The starting design is a 70-residue minibinder with two helices, directed against a DHH family phosphoesterase from Sulfoacidibacillus ferrooxidans. All structures and outcomes here are predictions from a model and have not been checked by experiment.

Target sequence: FLMHDMHKAVARIQDAIVRKETVMIFGDYDVDGVSSVTILVKVLRKLGVDPLWRVPDRFCEGYGIRPQAVIDAKEQGVHLIITVDNGIAALEAADLARTSGIDLIVTDHHHIGHQLPDAYAL

Starting design: SLMEIIEKLEKLLENAIDKYLELRKKADESDPELQQKINEYLAKIIILALIIAQIIKKYKKKKKKKKKKN

Structure prediction before any mutation:
């Protein structure tokens, strides 16, 4: 399993649920019935949070979450983004999230090199 | 198979959610043991959801590779 800071990710999501924060789920939605985004959205709804959802830009395939998604999240009052289909190489978005007061949880299991994004949990 | 693992984990997730909601109905915020149990189930639910999401992601990557080869 590739979520190195699972403990931190769980604690941050718990805090968001207790505080009723606006949370954004970033990832592909698939209509053929099995989707990572769907599971997270359904669980959060059962826990009392109605998250926002965003789809990756097709031109940014393989680059993870882009800075524009972080900008949009900030404008919508989001303080926590959870990515499901995001690569480790999302350094630009991680930097922008950090300076924007947005915590970013990256759930990608791929590791490329030794440099990790400056994100809340990997 | 990955689908069998997903189905098993989803059942565990459903059970954990049911227990969490049951404990929350008690509405006794002054009981530290009850609050601790609520937090433990909440953490368990979040862990299971994240694990299931990762396994689904793996399953879809495997399915895409097979389709491309055909």
């Amino acid at each position: 399993f590739l979520m190195h800071d699972m403990h931190k990710a769980v604690a941050r999501i718990q805090d968001a649920i207790v505080r009723k924060e606006t949370v954004m789920i970033f990832g592909d939605y698939d209509v053929d019935g099995v989707s990572s985004v769907t599971i997270l959205v359904k669980v959060l709804r059962k826990l009392g949070v109605d998250p926002l959802w965003r789809v990756p830009d097709r031109f940014c395939e393989g680059y993870g979450i882009r800075p524009q998604a972080v900008i949009d999240a900030k404008e919508q009052g989001v303080h926590l983004i959870i990515t499901v289909d995001n690569g480790i190489a999302a350094l630009e978005a991680a930097d922008l999230a950090r300076t924007s007061g947005i915590d970013l949880i990256v759930t990608d299991h791929h590791h490329i090199g030794h440099q990790l994004p400056d994100a809340y949990a990997l | 198979s990955l689908m069998e693992i997903i189905e098993k984990l989803e059942k565990l997730l459903e059970n954990a959610i049911d227990k969490y909601l049951e404990l929350r109905k008690k509405a006794d915020e002054s009981d530290p043991e009850l609050q601790q149990k609520i937090n433990e189930y909440l953490a368990k639910i979040i862990i299971l959801a994240l694990i299931i999401a990762q396994i689904i992601k793996k399953y879809k990557k495997k399915k895409k590779k097979k389709k491309k080869k055909n």

The binder's second helix makes most of the contacts. Its L42, I45, I46, I47, A49 and L50 lie against a largely hydrophobic surface formed by target V10, I13, I17, V43 and L47. Further along, binder Q54, K57, K60 and K61 reach target loops that include D30, T107 and H109. From the first helix, L13, I17 and Y20 rest on target V43, K46 and L47, respectively.

Each candidate carries replacements in the binder and is compared with the parent, the best design up to that point.

## Candidate 1

I45→Q + A53→T ranks far lower than the starting design, and the model cannot place it on the target with confidence. In the parent, I45 lies against target L47 and A53 against target S36 and L40. Both replacements bring polar groups next to a leucine, a plausible cost, but there are no reliable new contacts to test this explanation.

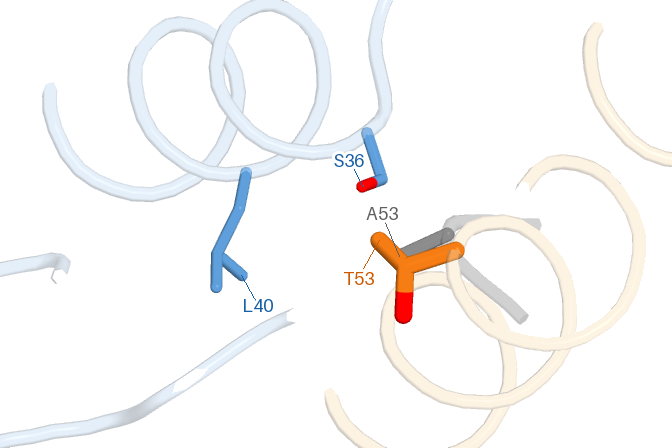
A53→T beside target S36 and L40, with the old side chain in gray, the new one in orange and target residues in blue. The close-ups each come from a single predicted structure, whose polar contacts are dashed; the text counts only contacts that most of the models share.

## Candidate 2

L42→I + K64→E is predicted to bind better and becomes the parent. I42 keeps the leucine's contacts with target Q14 and L47 but loses target I17, while position 64 has no lasting contact as either residue. Binder A53 also loses target L40, and binder I56 loses target I39. These changes do not explain the gain, and neither replacement can be credited alone.

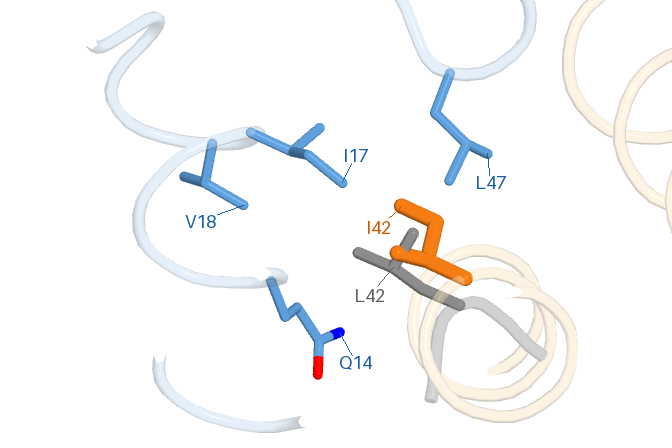
L42→I with target Q14, I17, V18 and L47.

## Candidate 3

With A43→D + A53→K + K61→E, computed binding goes down. K53 reaches beyond target S36 to V84 and T107, hydrogen bonding to the latter's backbone, but binder L50 loses target I13. E61 gives up the salt bridge to target D108, and D43 remains at the edge of the interface. A long, charged side chain may fit poorly at position 53 despite its added contacts.

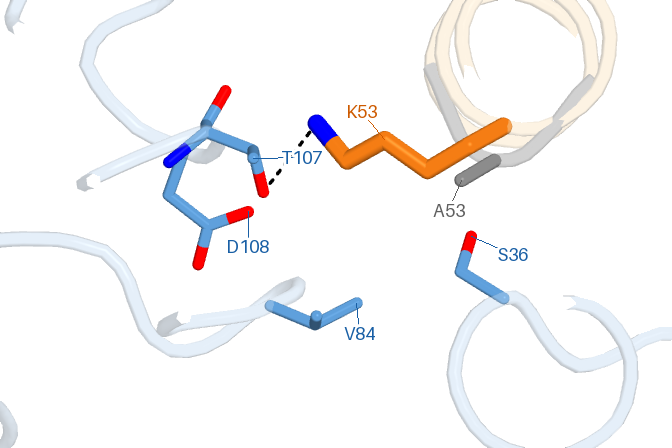
A53→K with target S36, V84, T107 and D108.

## Candidate 4

M3→K + I52→W makes the modelled interaction much weaker. Binder position 3 has no stable contact before or after, and W52 sits on target I39 as the isoleucine did. However, binder L13 loses target V43, binder I56 loses target V34 and S35, and binder E64 comes close to the like-charged target D32. The bulky indole may disturb how the helices are seated.

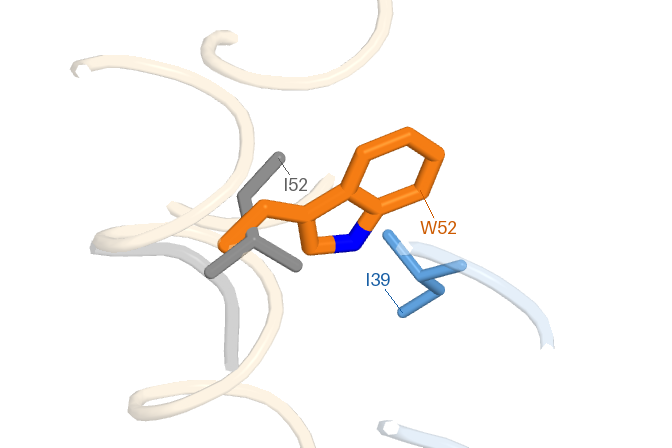
I52→W next to target I39.

## Candidate 5

L21→E + A43→K is predicted to be neutral, so the parent is retained. E21 forms a salt bridge with target K46, which the leucine only grazed, and K43 settles against target V10. Binder I45 also gains target V43. Salt bridges at an exposed rim compete with water, which may explain why this one brings no evident benefit.

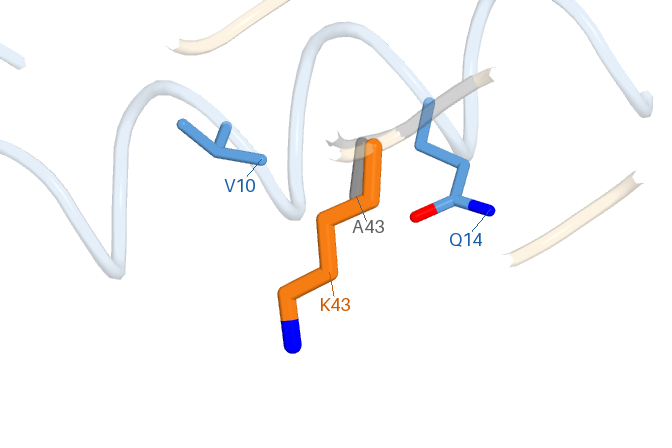
A43→K near target V10 and Q14.

## Candidate 6

Y20→E + L50→I + K57→R ranks far below the parent. E20 loses the tyrosine's contact with target L47. In this parent, L50 lies against target M6, I13 and L122, whereas I50 meets target M3, M6 and T107. R57 forms a salt bridge with target D85 but gives up target D108 and a hydrogen bond to the backbone of target T107. Lost hydrophobic packing probably contributes, since binder I46 also leaves target I17.

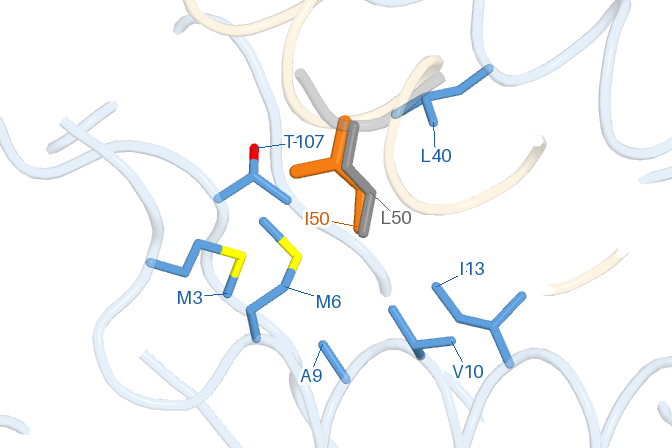
L50→I among target residues including M3, M6, I13 and T107.

## Candidate 7

For I42→V + L50→Y + K61→Q, computed binding drops sharply. V42 preserves the contacts with target Q14 and L47, while Q61 loses the salt bridge to target D108. Y50 touches target M6 and T107 but no longer I13 or L122, and binder I46 loses target Q14 and I17. The resemblance to candidate 6 suggests that leucine's shape matters at position 50.

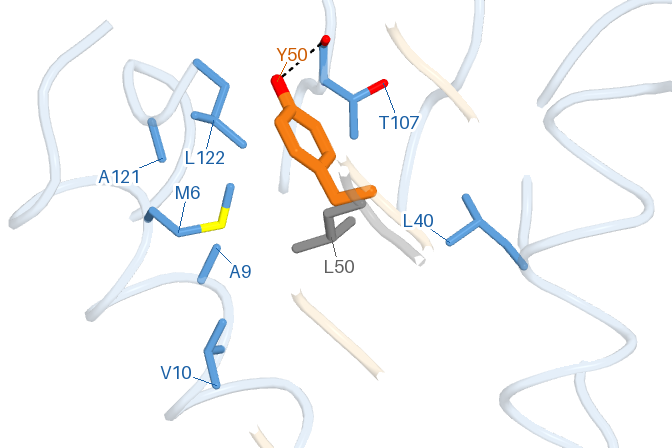
L50→Y among target residues including M6, T107 and L122.

## Candidate 8

Y20→L + I46→M is predicted to be strongly deleterious. L20 makes only marginal contact with target L47. Where I46 spanned target V10, I13, Q14 and I17, M46 keeps I13 and turns toward target L44 and L47. Binder L50 loses target I13 as well. Both new residues are hydrophobic, so the loss likely reflects shape and reach.

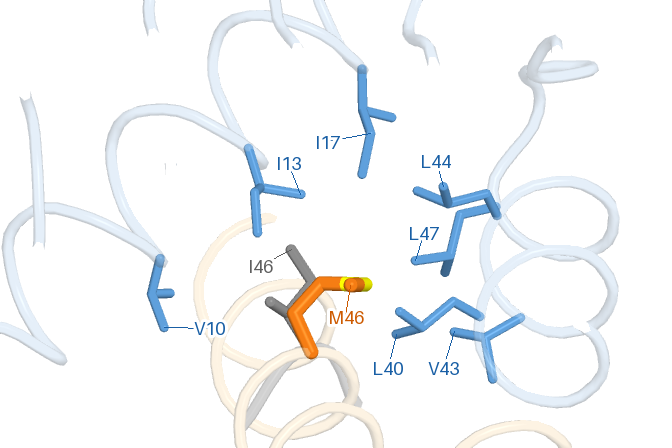
I46→M with target residues including V10, I13, I17, L44 and L47.

## Candidate 9

K63→R + K69→N leaves the ranking essentially unchanged and is not carried forward. Neither lysine has a persistent target contact, nor does N69. R63 forms salt bridges with target D30 and D32, while binder Q54 loses its packing against target T107. Arginine complements this acidic loop, but the extra pairing yields no clear net gain.

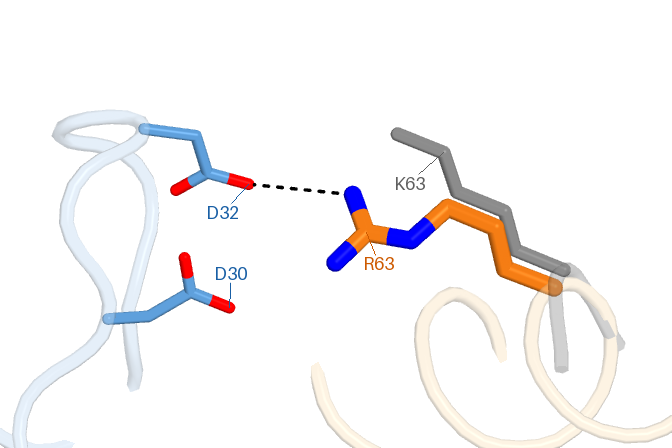
K63→R with target D30 and D32.

## Candidate 10

Computed binding holds steady with S30→G + I51→T, and the parent stays. Binder position 30 lies in a loop and has no regular target contact either way. I51 only brushes target M6, and T51 is similarly distant from target F1 and M6. Binder K61 gains a hydrogen bond to target H110. Both replaced positions appear tolerant, probably because they bury little target surface.

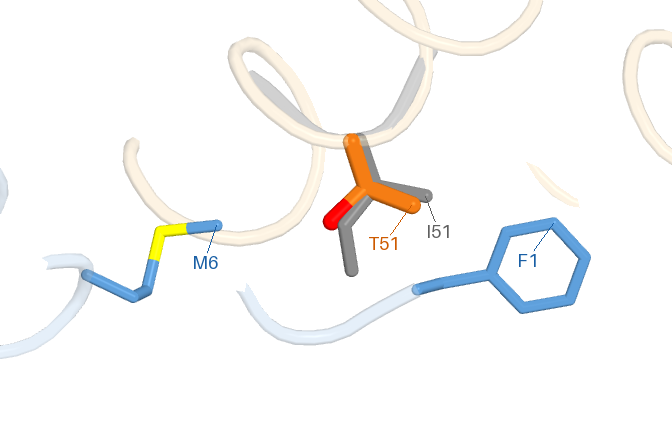
I51→T near target F1 and M6.

## Candidate 11

I46→M + I56→Q + K61→A is predicted to bind worse. M46 meets target I13 and L40 but loses V10, Q14 and I17. Q56 gives up target V34 and S35, and A61 cannot pair with target D108. The whole binder shifts, separating its I42 from target L47 and its I47 from target V10. As in candidate 8, flexible methionine does not reproduce the packing of branched isoleucine.

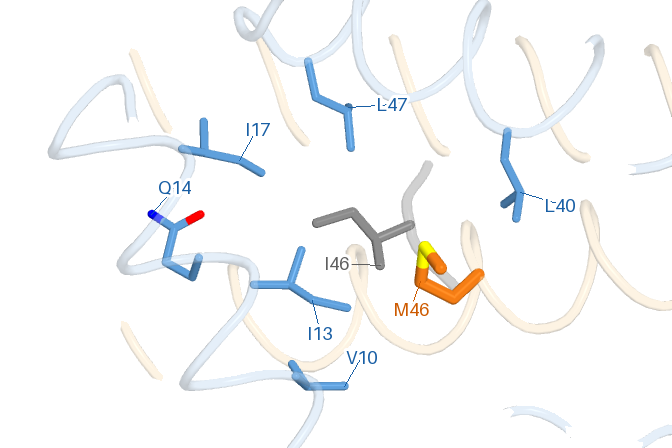
I46→M with target V10, I13, Q14, I17, L40 and L47.

## Candidate 12

With A43→K + A53→V + K61→A, the modelled interaction gets stronger, and this candidate becomes the parent. V53 packs against target S36 and L40, where the parent's alanine reached only S36. K43 stays peripheral, and A61 forgoes the salt bridge to target D108. Elsewhere, binder M3, E10 and I45 gain target V34, I39 and V43, respectively, while binder Q54 and I56 lose some packing.

Valine may fill a small hydrophobic space without the hydroxyl of threonine or the length and charge of lysine. This is an inference, because the replacement is not tested alone.

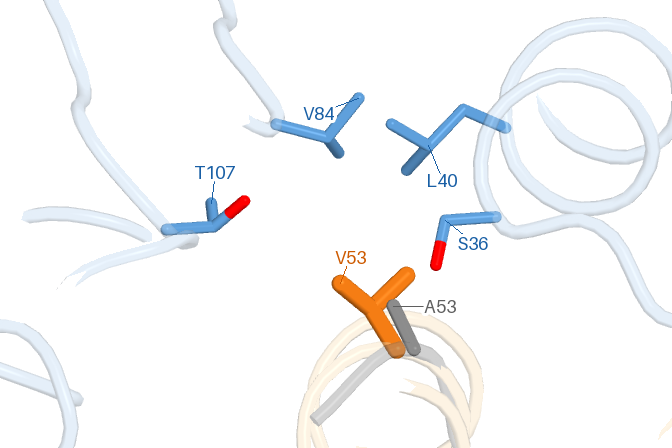
A53→V with target S36, L40, V84 and T107.

## Candidate 13

K11→S + I45→T ranks lower than the new parent. Binder position 11 has no stable contact in either form. T45 still touches target V43 and L47, but offers them a smaller, more polar surface. Binder M3 and I56 lose target V34, and binder E10 loses target I39. Together with candidate 1, this suggests a preference for a nonpolar residue at position 45.

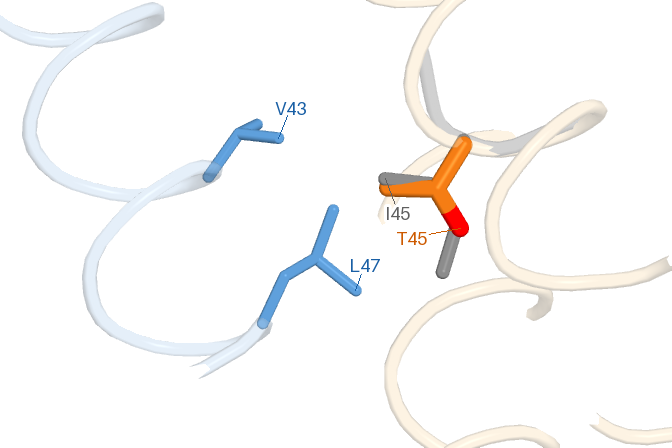
I45→T against target V43 and L47.

## Candidate 14

Predicted binding is much worse for I6→L + I17→Q + Y20→I. Binder position 6 loses its faint contact with target V34. Q17 keeps target K46 and adds a hydrogen bond to the backbone of target V43, but I20 scarcely reaches target L47. Binder M3 and E10 lose their contacts, and the salt bridge from binder E14 to target K42 disappears. The first helix seems less well anchored, possibly for lack of the tyrosine ring.

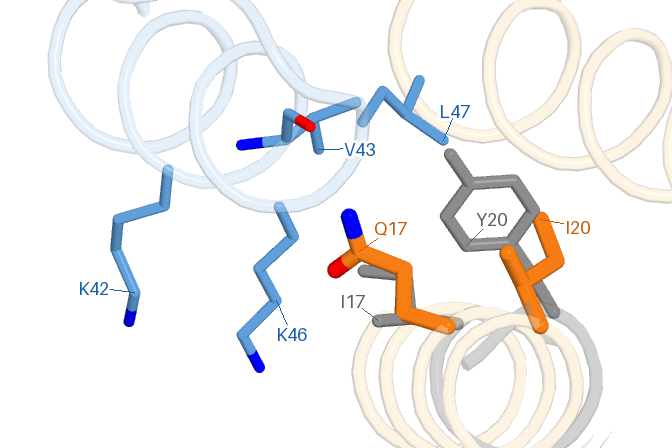
I17→Q and Y20→I with target K42, V43, K46 and L47.

## Candidate 15

I46→E + I52→K ranks far lower, and no reliable bound arrangement is found. In the parent, I46 nestles among target V10, I13, Q14 and I17, and I52 covers target I39. Keeping that arrangement would put charges against mostly nonpolar surfaces, and the cost of removing their water is a likely explanation.

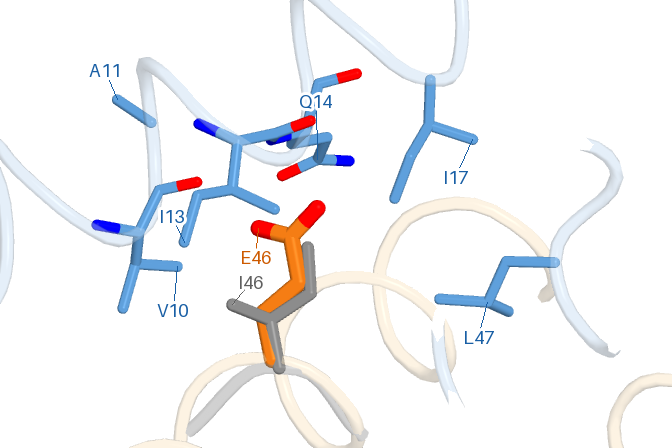
I46→E, overlaid on the parent's pose, with target residues including V10, I13, Q14 and I17.

## Candidate 16

E10→W + V53→A + K60→W greatly weakens the modelled interaction. W10 stays on target I39, while A53 loses target L40 and hardly meets S36. W60 lies against target D32, giving up the lysine's salt bridge to target D30 and its hydrogen bond to the backbone of target V34. Binder I45 also loses target V43. The added aromatic bulk apparently does not make up for these losses.

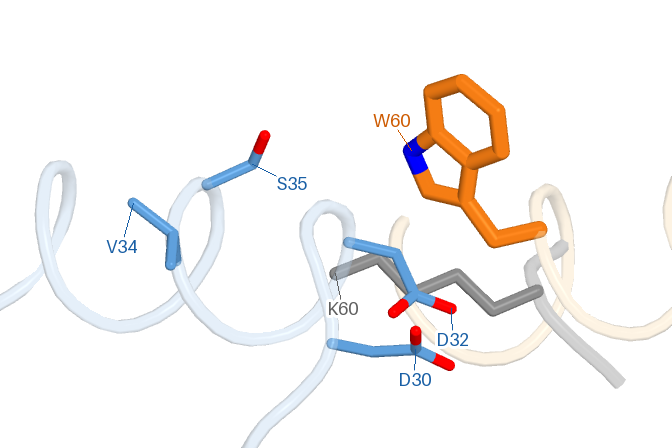
K60→W with target D30, D32, V34 and S35.

## The final design

Candidate 12 is the best design overall. It carries L42→I + K64→E from candidate 2, together with A43→K + A53→V + K61→A. It ranks far higher than the starting design, and its interface is predicted with confidence.

Final design: SLMEIIEKLEKLLENAIDKYLELRKKADESDPELQQKINEYIKKIIILALIIVQIIKKYKAKKEKKKKKN

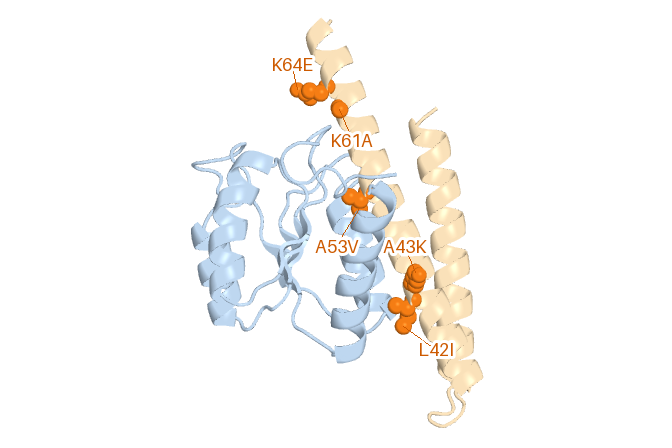
The final complex, with the target in pale blue, the binder in pale orange and side chains that differ from the start as orange spheres.

## What the target favors

The predictions favor a closely fitted aliphatic face on the binder's second helix, although every candidate combines replacements and individual preferences are therefore inferred. Isoleucine suits position 46, against target V10, I13, Q14 and I17, and leucine suits position 50, against target M6 and I13. Binder I45 and I52 cover target V43, L47 and I39, and binder I56 covers target V34. At position 53, a small nonpolar residue such as valine fits against target S36 and L40.

Around this core, the predictions favor tyrosine at binder position 20, over target L47, and lysine at position 60, by target D30. Binder positions 30, 43, 51 and 69 appear more permissive, and the salt bridge from position 61 is dispensable.

Replacements to avoid are polar or charged residues in the core, large aromatics at positions 50, 52 and 60, and hydrophobic swaps that change the shape at 46 or 50. Extra salt bridges at the rim bring no clear predicted benefit, so preserving the core packing comes first.